# Nanobody mutations against an EthD domain-containing protein

The target is an EthD domain-containing protein from Actinomycetes bacterium.

Target sequence: MTVKVHIWLRRKEGISPEDFREYWVNTHAPISRDGYEHLKGYDIHLVTKVPRDAEAPYDGLAVLTWEDRDGFGADMQSEVAKQGTDDLANFTSASGLLFVEEIPVK

Starting nanobody, numbered sequentially along the chain: EVQLQASGGGLVQAGGSLRLSCAASRSIASILQMGWYRQAPGKQRELVASIFRAGSTYYPDSVKGRFAISRDNAENTVYLQMNSLKPEDTAVYYCNTKYSGGSEFWGQGTQVTVSS

All structures and binding effects described here are computed, and none has been checked by experiment.

1. What does K98A, which trims a lysine in the binder's CDR3 to a methyl group, do to the design? Predicted binding is weaker, and the starting design remains the baseline, the best design so far. Lys98 lies against the target's Tyr23 and Thr27 and forms a salt bridge with its Asp87. Alanine has neither that reach nor that charge, a likely reason for the loss, although the candidate cannot be placed reliably on the target.

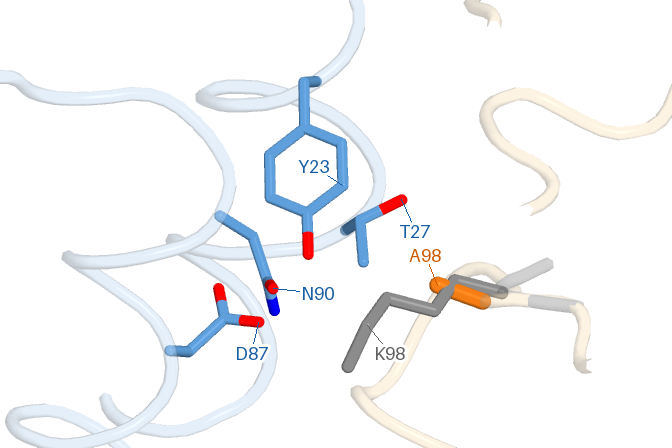
K98A is shown with the old side chain gray, the new one orange, and target residues Tyr23, Thr27, Asp87 and Asn90 blue. In every panel, a dashed line is a polar contact in that particular model; the text goes by what most predictions agree on, which may be fewer bonds.

2. How does the binder respond to A54P in CDR2? Computed binding goes down sharply, and the mutation is dropped. Ala54 touches the target's Glu18, and its backbone hydrogen-bonds to the target's Asp19. Proline lacks an amide hydrogen and restricts the backbone, so it may break that bond or distort the loop. No dependable complex emerges to confirm either.

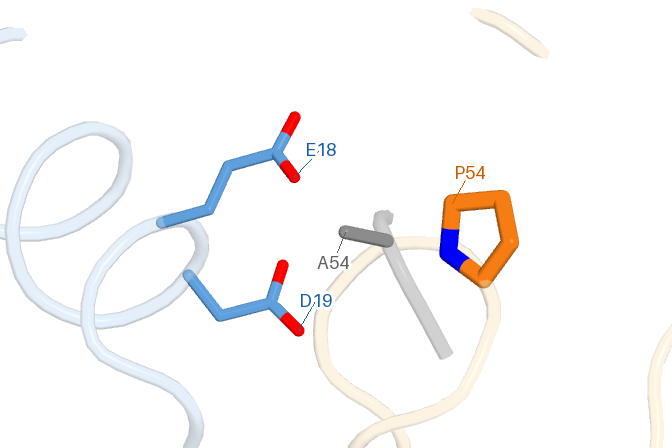
A54P is overlaid on the earlier design's pose beside target residues Glu18 and Asp19.

3. What about A54G at the same position? Predicted binding is stronger, and this candidate becomes the baseline. Gly54 gives up the contact with target Glu18 but keeps the backbone hydrogen bond to Asp19. Taken with the proline result, this suggests that the backbone matters more here than the side chain, and that glycine's flexibility lets the loop settle against the aspartate.

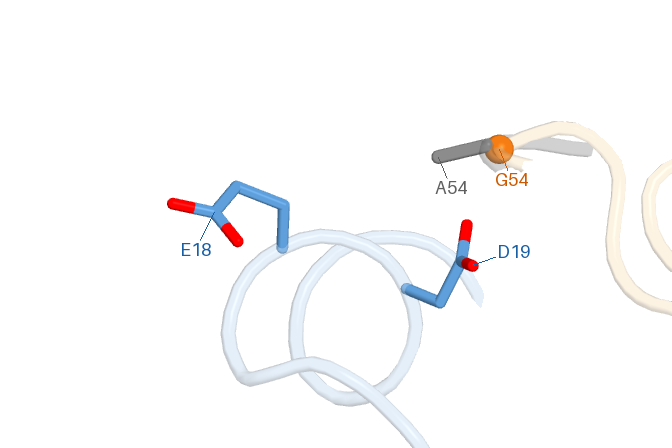
A54G is shown with target residues Glu18 and Asp19.

4. With Gly54 in place, how does K98A fare in CDR3? Computed binding again goes down, so lysine stays. In this baseline Lys98 rests on the target's Tyr23 and Thr27 without the salt bridge. Ala98 reaches only Tyr23, and the binder's Gln33 loses a hydrogen bond to the backbone of target Asn90. The lysine's long hydrocarbon stem therefore seems useful apart from any charge pairing.

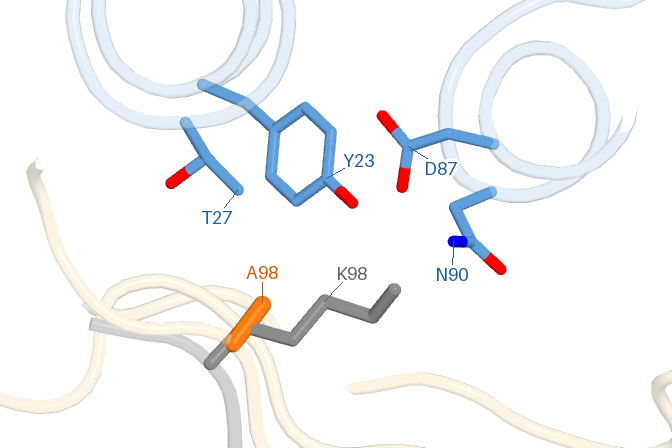
K98A appears among target residues Tyr23, Thr27, Asp87 and Asn90.

5. What follows from pairing F52L in CDR2 with K98V in CDR3? The pair is predicted to be severely damaging and is discarded. Phe52 sits against the target's Ile15, Asp19, Tyr23 and Phe91, a largely hydrophobic patch that suits an aromatic ring. Leucine lacks the ring's flat face, and valine is probably too short to span Tyr23 and Thr27 as Lys98 does. The candidate has no well-defined bound position, and the two effects cannot be separated.

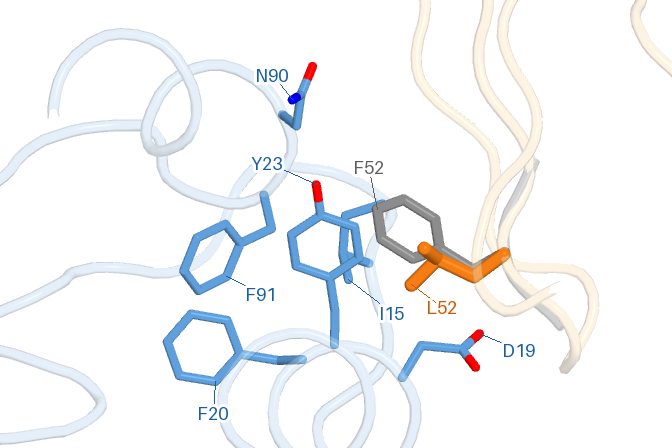
F52L is laid onto the earlier pose near target residues Ile15, Asp19, Tyr23 and Phe91.

6. How does a candidate with L32A in CDR1 and R53K and S56Y in CDR2 compare? Its predicted binding is much weaker, and the baseline stands. Leu32 covers the target's Glu22, Asn26 and Thr27, while Arg53 forms a salt bridge with that glutamate. Ser56 hydrogen-bonds to target Ser16 and Asp19. Less packing, a shorter cation and a bulky ring in place of serine could each contribute, but the modeled complex is too uncertain to say.

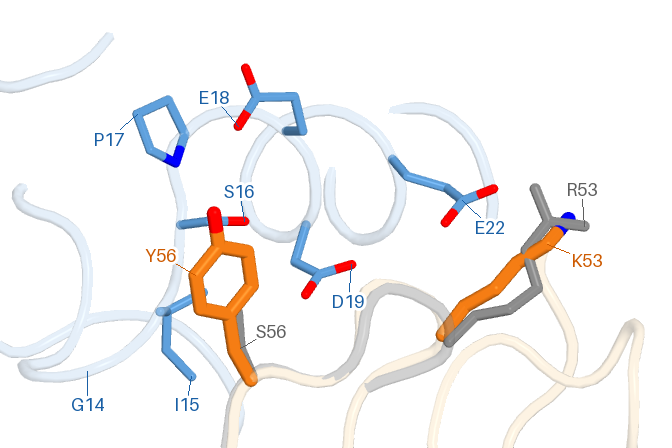
S56Y and R53K are superimposed on the earlier pose, with target residues including Ile15, Ser16, Asp19 and Glu22.

7. What happens when S100K adds a positive charge to CDR3? Computed binding goes down, and serine is retained. Ser100 only grazes the target's Asn26, whereas Lys100 meets its Glu22 and the nanobody shifts. The binder's Leu32 trades target Asn26 for Asp19 and Tyr23, and its Ser50 gains a hydrogen bond to target Asn90 as its Gln33 loses one. The binder's Arg53 also loses its salt bridge to Glu22, perhaps because the new lysine competes for that residue.

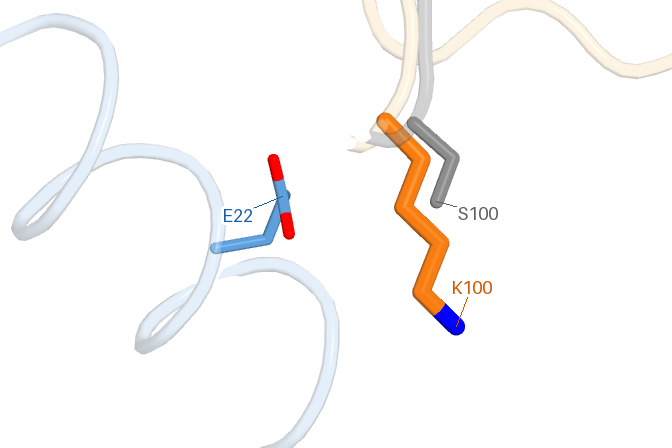
S100K is shown by target Glu22, with the old binder laid onto the new pose.

8. What is the effect of Y58I in CDR2 together with G101S in CDR3? Predicted binding is weaker, so neither is kept. Ile58 preserves the tyrosine's contact with target Lys12 and adds Ile15, and Ser101 keeps the glycine's backbone-to-backbone hydrogen bond with target Asn26. The binder's Lys98, however, slips off target Thr27. These modest changes do not clearly explain the result or single out either mutation.

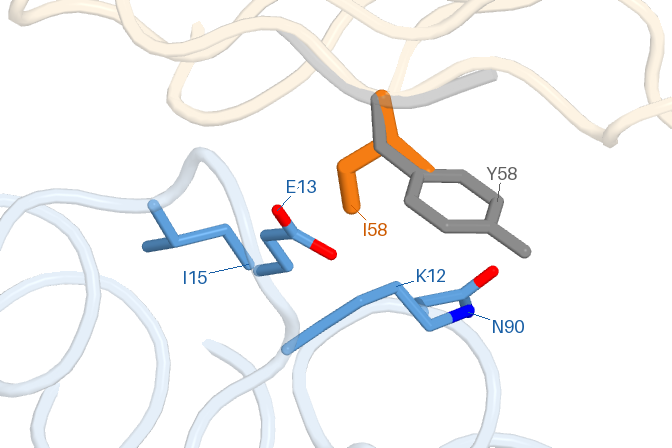
Y58I is drawn with target residues Lys12, Glu13, Ile15 and Asn90.

9. How does the design respond to F52G alone in CDR2? Computed binding goes down steeply, and Phe52 stays. Glycine leaves no side chain to cover the target's Ile15, Asp19, Tyr23 and Phe91, and no convincing bound arrangement is found. Since nothing else is mutated, this is the clearest sign that the ring anchors the interface, though extra loop flexibility may add to the loss.

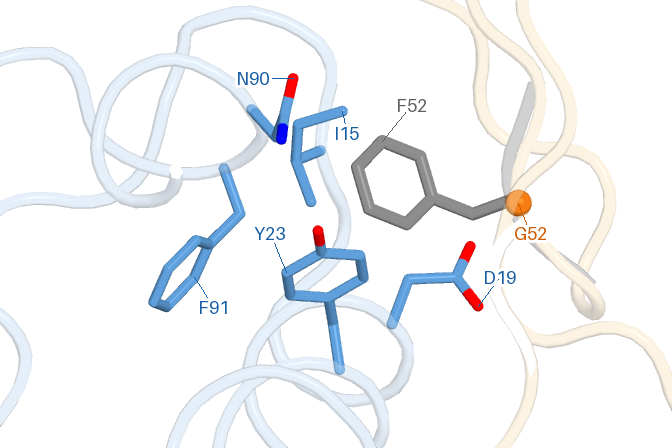
F52G is overlaid on the earlier pose with target residues Ile15, Asp19, Tyr23, Asn90 and Phe91.

10. What does the CDR2 mutation S56Y do by itself? It is predicted to be damaging and is not adopted. Ser56 fits against the target's Ile15 and Asp19, hydrogen-bonding to Asp19 and to both the backbone and side chain of Ser16. Tyr56 instead bonds to target Lys12 and lies along Lys12, Gly14 and Ile15. The nanobody shifts, bringing its Leu32 and Arg53 onto Asp19 and drawing its Phe52 off that residue. The ring seems too large for the close polar fit that serine makes.

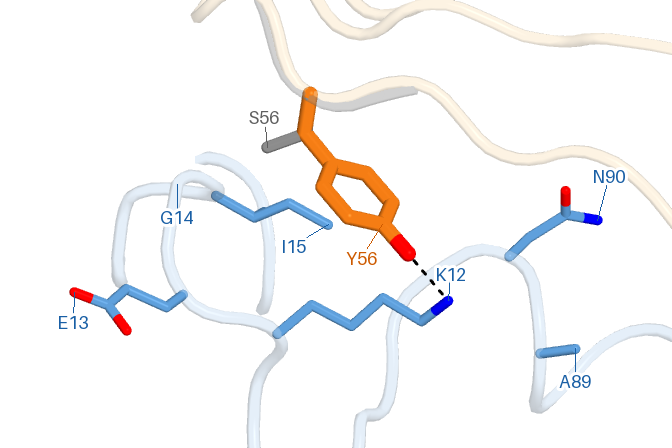
S56Y is shown near target residues Lys12, Gly14 and Ile15, with the old binder laid onto the new pose.

11. What comes of combining L32F in CDR1 with F52P in CDR2? Predicted binding is far weaker, leaving the baseline unchanged. Proline removes the ring from the target's hydrophobic patch and may bend CDR2, while Phe32 adds bulk where leucine meets target Glu22, Asn26 and Thr27. The candidate's placement is unreliable. Judging from F52G, losing Phe52 could be enough, so little can be inferred about L32F.

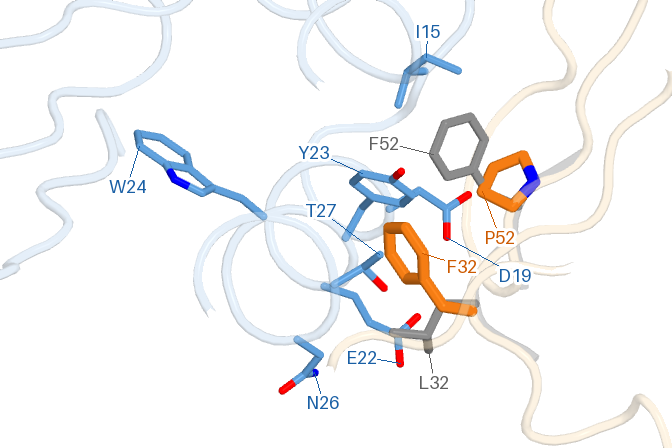
F52P and L32F are laid onto the earlier pose, with target residues including Ile15, Asp19, Glu22, Tyr23 and Asn26.

12. How do L32E and Q33F in CDR1 perform alongside G101A in CDR3? Computed binding goes up, and all three enter the baseline. Glu32 gives up leucine's packing on target Glu22 and Thr27 but stays against Asn26 and hydrogen-bonds to it, despite the like charge of Glu22 nearby. Phe33 keeps the contact with target Tyr23 and replaces glutamine's bond to the Asn90 backbone with packing on that residue. Ala101 preserves the backbone bond to Asn26, while the binder's Tyr99 loses its own to Thr27. The new hydrogen bond and aromatic surface plausibly outweigh the costs, but no single mutation can be credited.

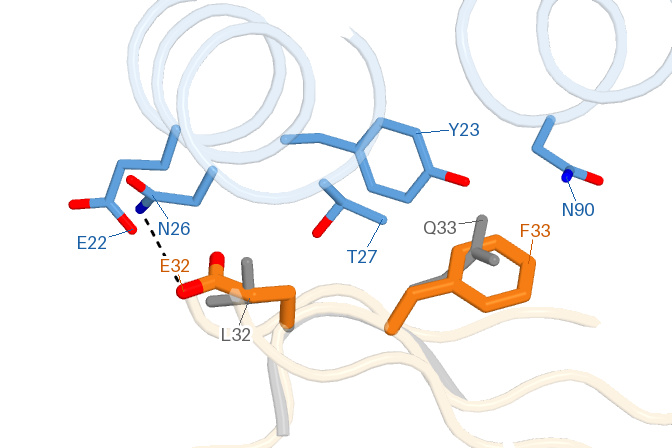
L32E and Q33F are shown with target residues Glu22, Tyr23, Asn26, Thr27 and Asn90.

13. What results from F52Y and S56K in CDR2 plus S100R in CDR3? The set is predicted to be highly damaging and is set aside. Tyr52 would bring a hydroxyl to the mostly nonpolar patch under Phe52, and Lys56 would put a long chain where serine bonds to target Ser16 and Asp19. Arg100 replaces a serine that merely brushes target Asn26, echoing S100K. Without a trustworthy structure, each remains only a possible cause.

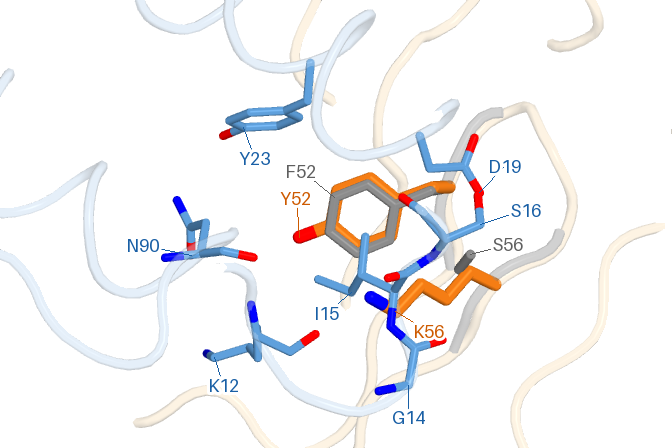
F52Y and S56K are superimposed on the earlier pose near target residues Ile15, Ser16, Asp19 and Tyr23.

14. How does F33K in CDR1 affect the design? Predicted binding is much weaker, so Phe33 remains. Its ring rests against the target's Tyr23 and Asn90, whereas the lysine candidate finds no clear position on the target. A flexible, charged side chain probably makes a poor substitute for that broad surface and is costly to shield from water.

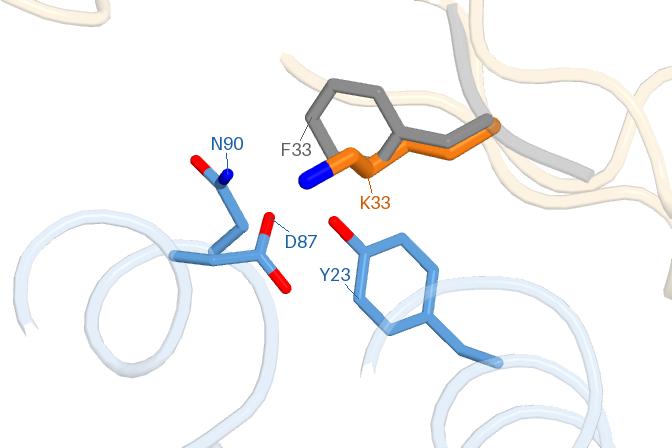
F33K is overlaid on the earlier pose beside target residues Tyr23, Asp87 and Asn90.

15. What happens in CDR3 when A101G restores glycine and E104Q removes a negative charge? The pair is predicted to be advantageous and is carried forward. Residue 101 makes the same backbone bond to target Asn26 either way, and neither Glu104 nor Gln104 touches the target consistently. The contacts do not explain the gain, which might reflect loop flexibility or overall charge.

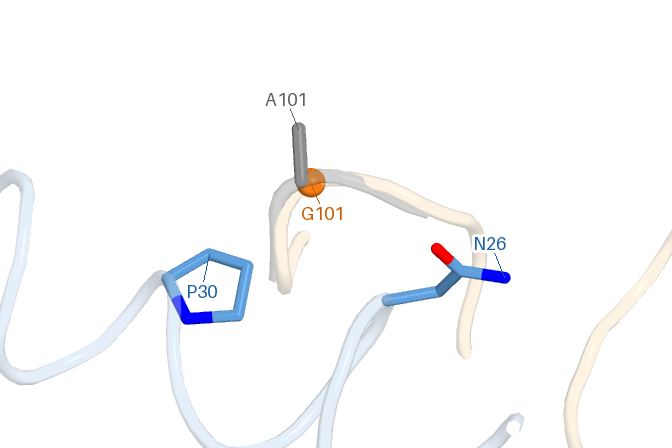
A101G is drawn with target residues Asn26 and Pro30.

16. What does shortening a CDR1 side chain with I31A do? Computed binding goes up, and Ala31 joins the baseline. Neither isoleucine nor alanine has a lasting contact with the target here, so the contacts offer no explanation. An indirect effect on how the loop presents its Glu32 and Phe33 is one possibility.

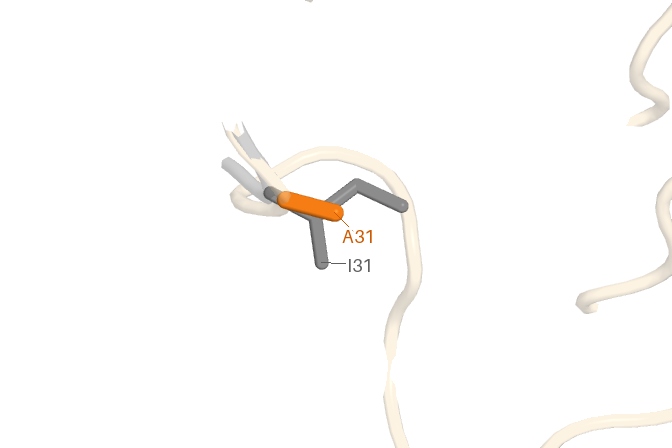
I31A is shown with no target residue close enough to draw.

17. How does K98N, a shorter and neutral replacement in CDR3, compare? Predicted binding is weaker, and the baseline keeps Lys98. Asn98 still touches the target's Thr27, but it hydrogen-bonds to Tyr23 where lysine packs against it. As with alanine, the result suggests that this site prefers a side chain long enough to lie across both residues.

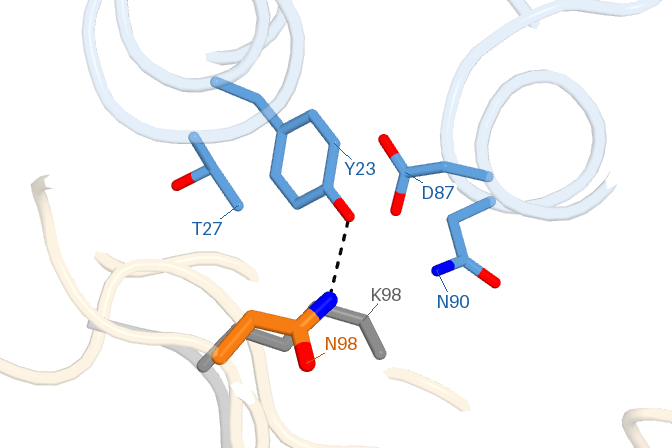
K98N appears with target residues Tyr23, Thr27, Asp87 and Asn90.

18. What is the effect of Y99F, which removes a hydroxyl from CDR3? It is predicted to be tolerated, with computed binding about the same, and the baseline retains Tyr99. Either residue only skims the target's Asn26 and Thr27, so the hydroxyl appears to contribute little.

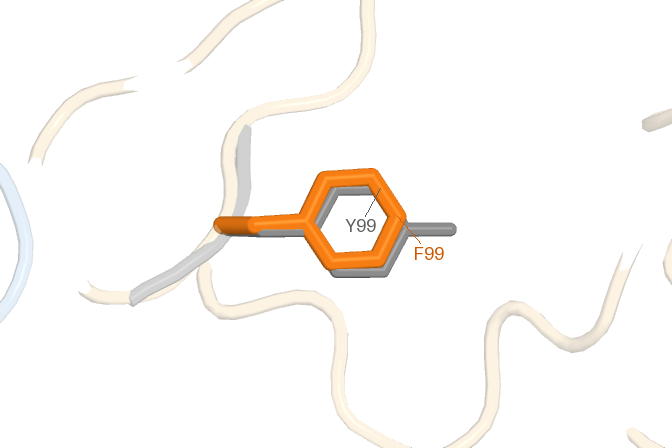
Y99F is shown with no target residue near enough to include.

The best design overall is candidate 16, which carries I31A, L32E, Q33F, A54G and E104Q. Its predicted binding is much stronger than that of the starting nanobody, and its interface is modeled with confidence.

Final sequence: EVQLQASGGGLVQAGGSLRLSCAASRSIASAEFMGWYRQAPGKQRELVASIFRGGSTYYPDSVKGRFAISRDNAENTVYLQMNSLKPEDTAVYYCNTKYSGGSQFWGQGTQVTVSS

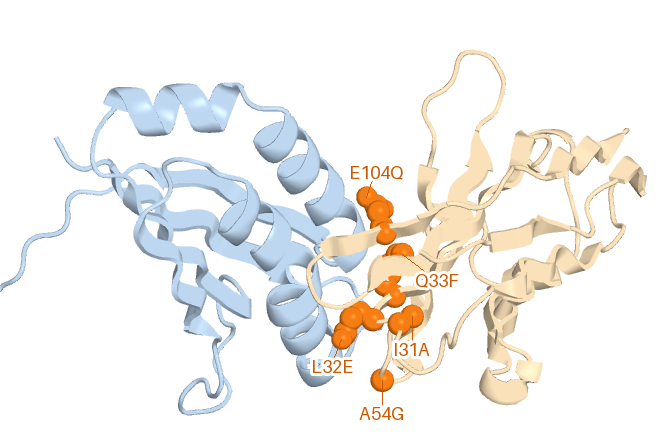
The whole final complex is shown with the target pale blue, the binder pale orange, and side chains that differ from the start as orange spheres.

Against this target, the predictions favor a binder built around two aromatic rings and a long side chain. Phe52 covers the target's Ile15, Asp19, Tyr23 and Phe91, Phe33 lies on its Tyr23 and Asn90, and Lys98 stretches across its Tyr23 and Thr27. Beside the target's Ser16 and Asp19, small residues are preferred, with Gly54 offering its backbone and Ser56 both backbone and hydroxyl for hydrogen bonds.

Polar contacts complete the modeled interface. The binder's Glu32 and the backbone of its Gly101 bond to target Asn26, Tyr58 bonds to target Lys12, and framework Tyr37 bonds to target Asn90, though none of these is tested in isolation. Away from direct contact, alanine is favored over isoleucine at binder position 31.

The predictions argue against removing the ring at binder position 52 or 33, shortening Lys98, or placing proline at 54, a bulky residue at 56 or a long cation at 100. An added contact can come with weaker computed binding when it displaces the ones already there.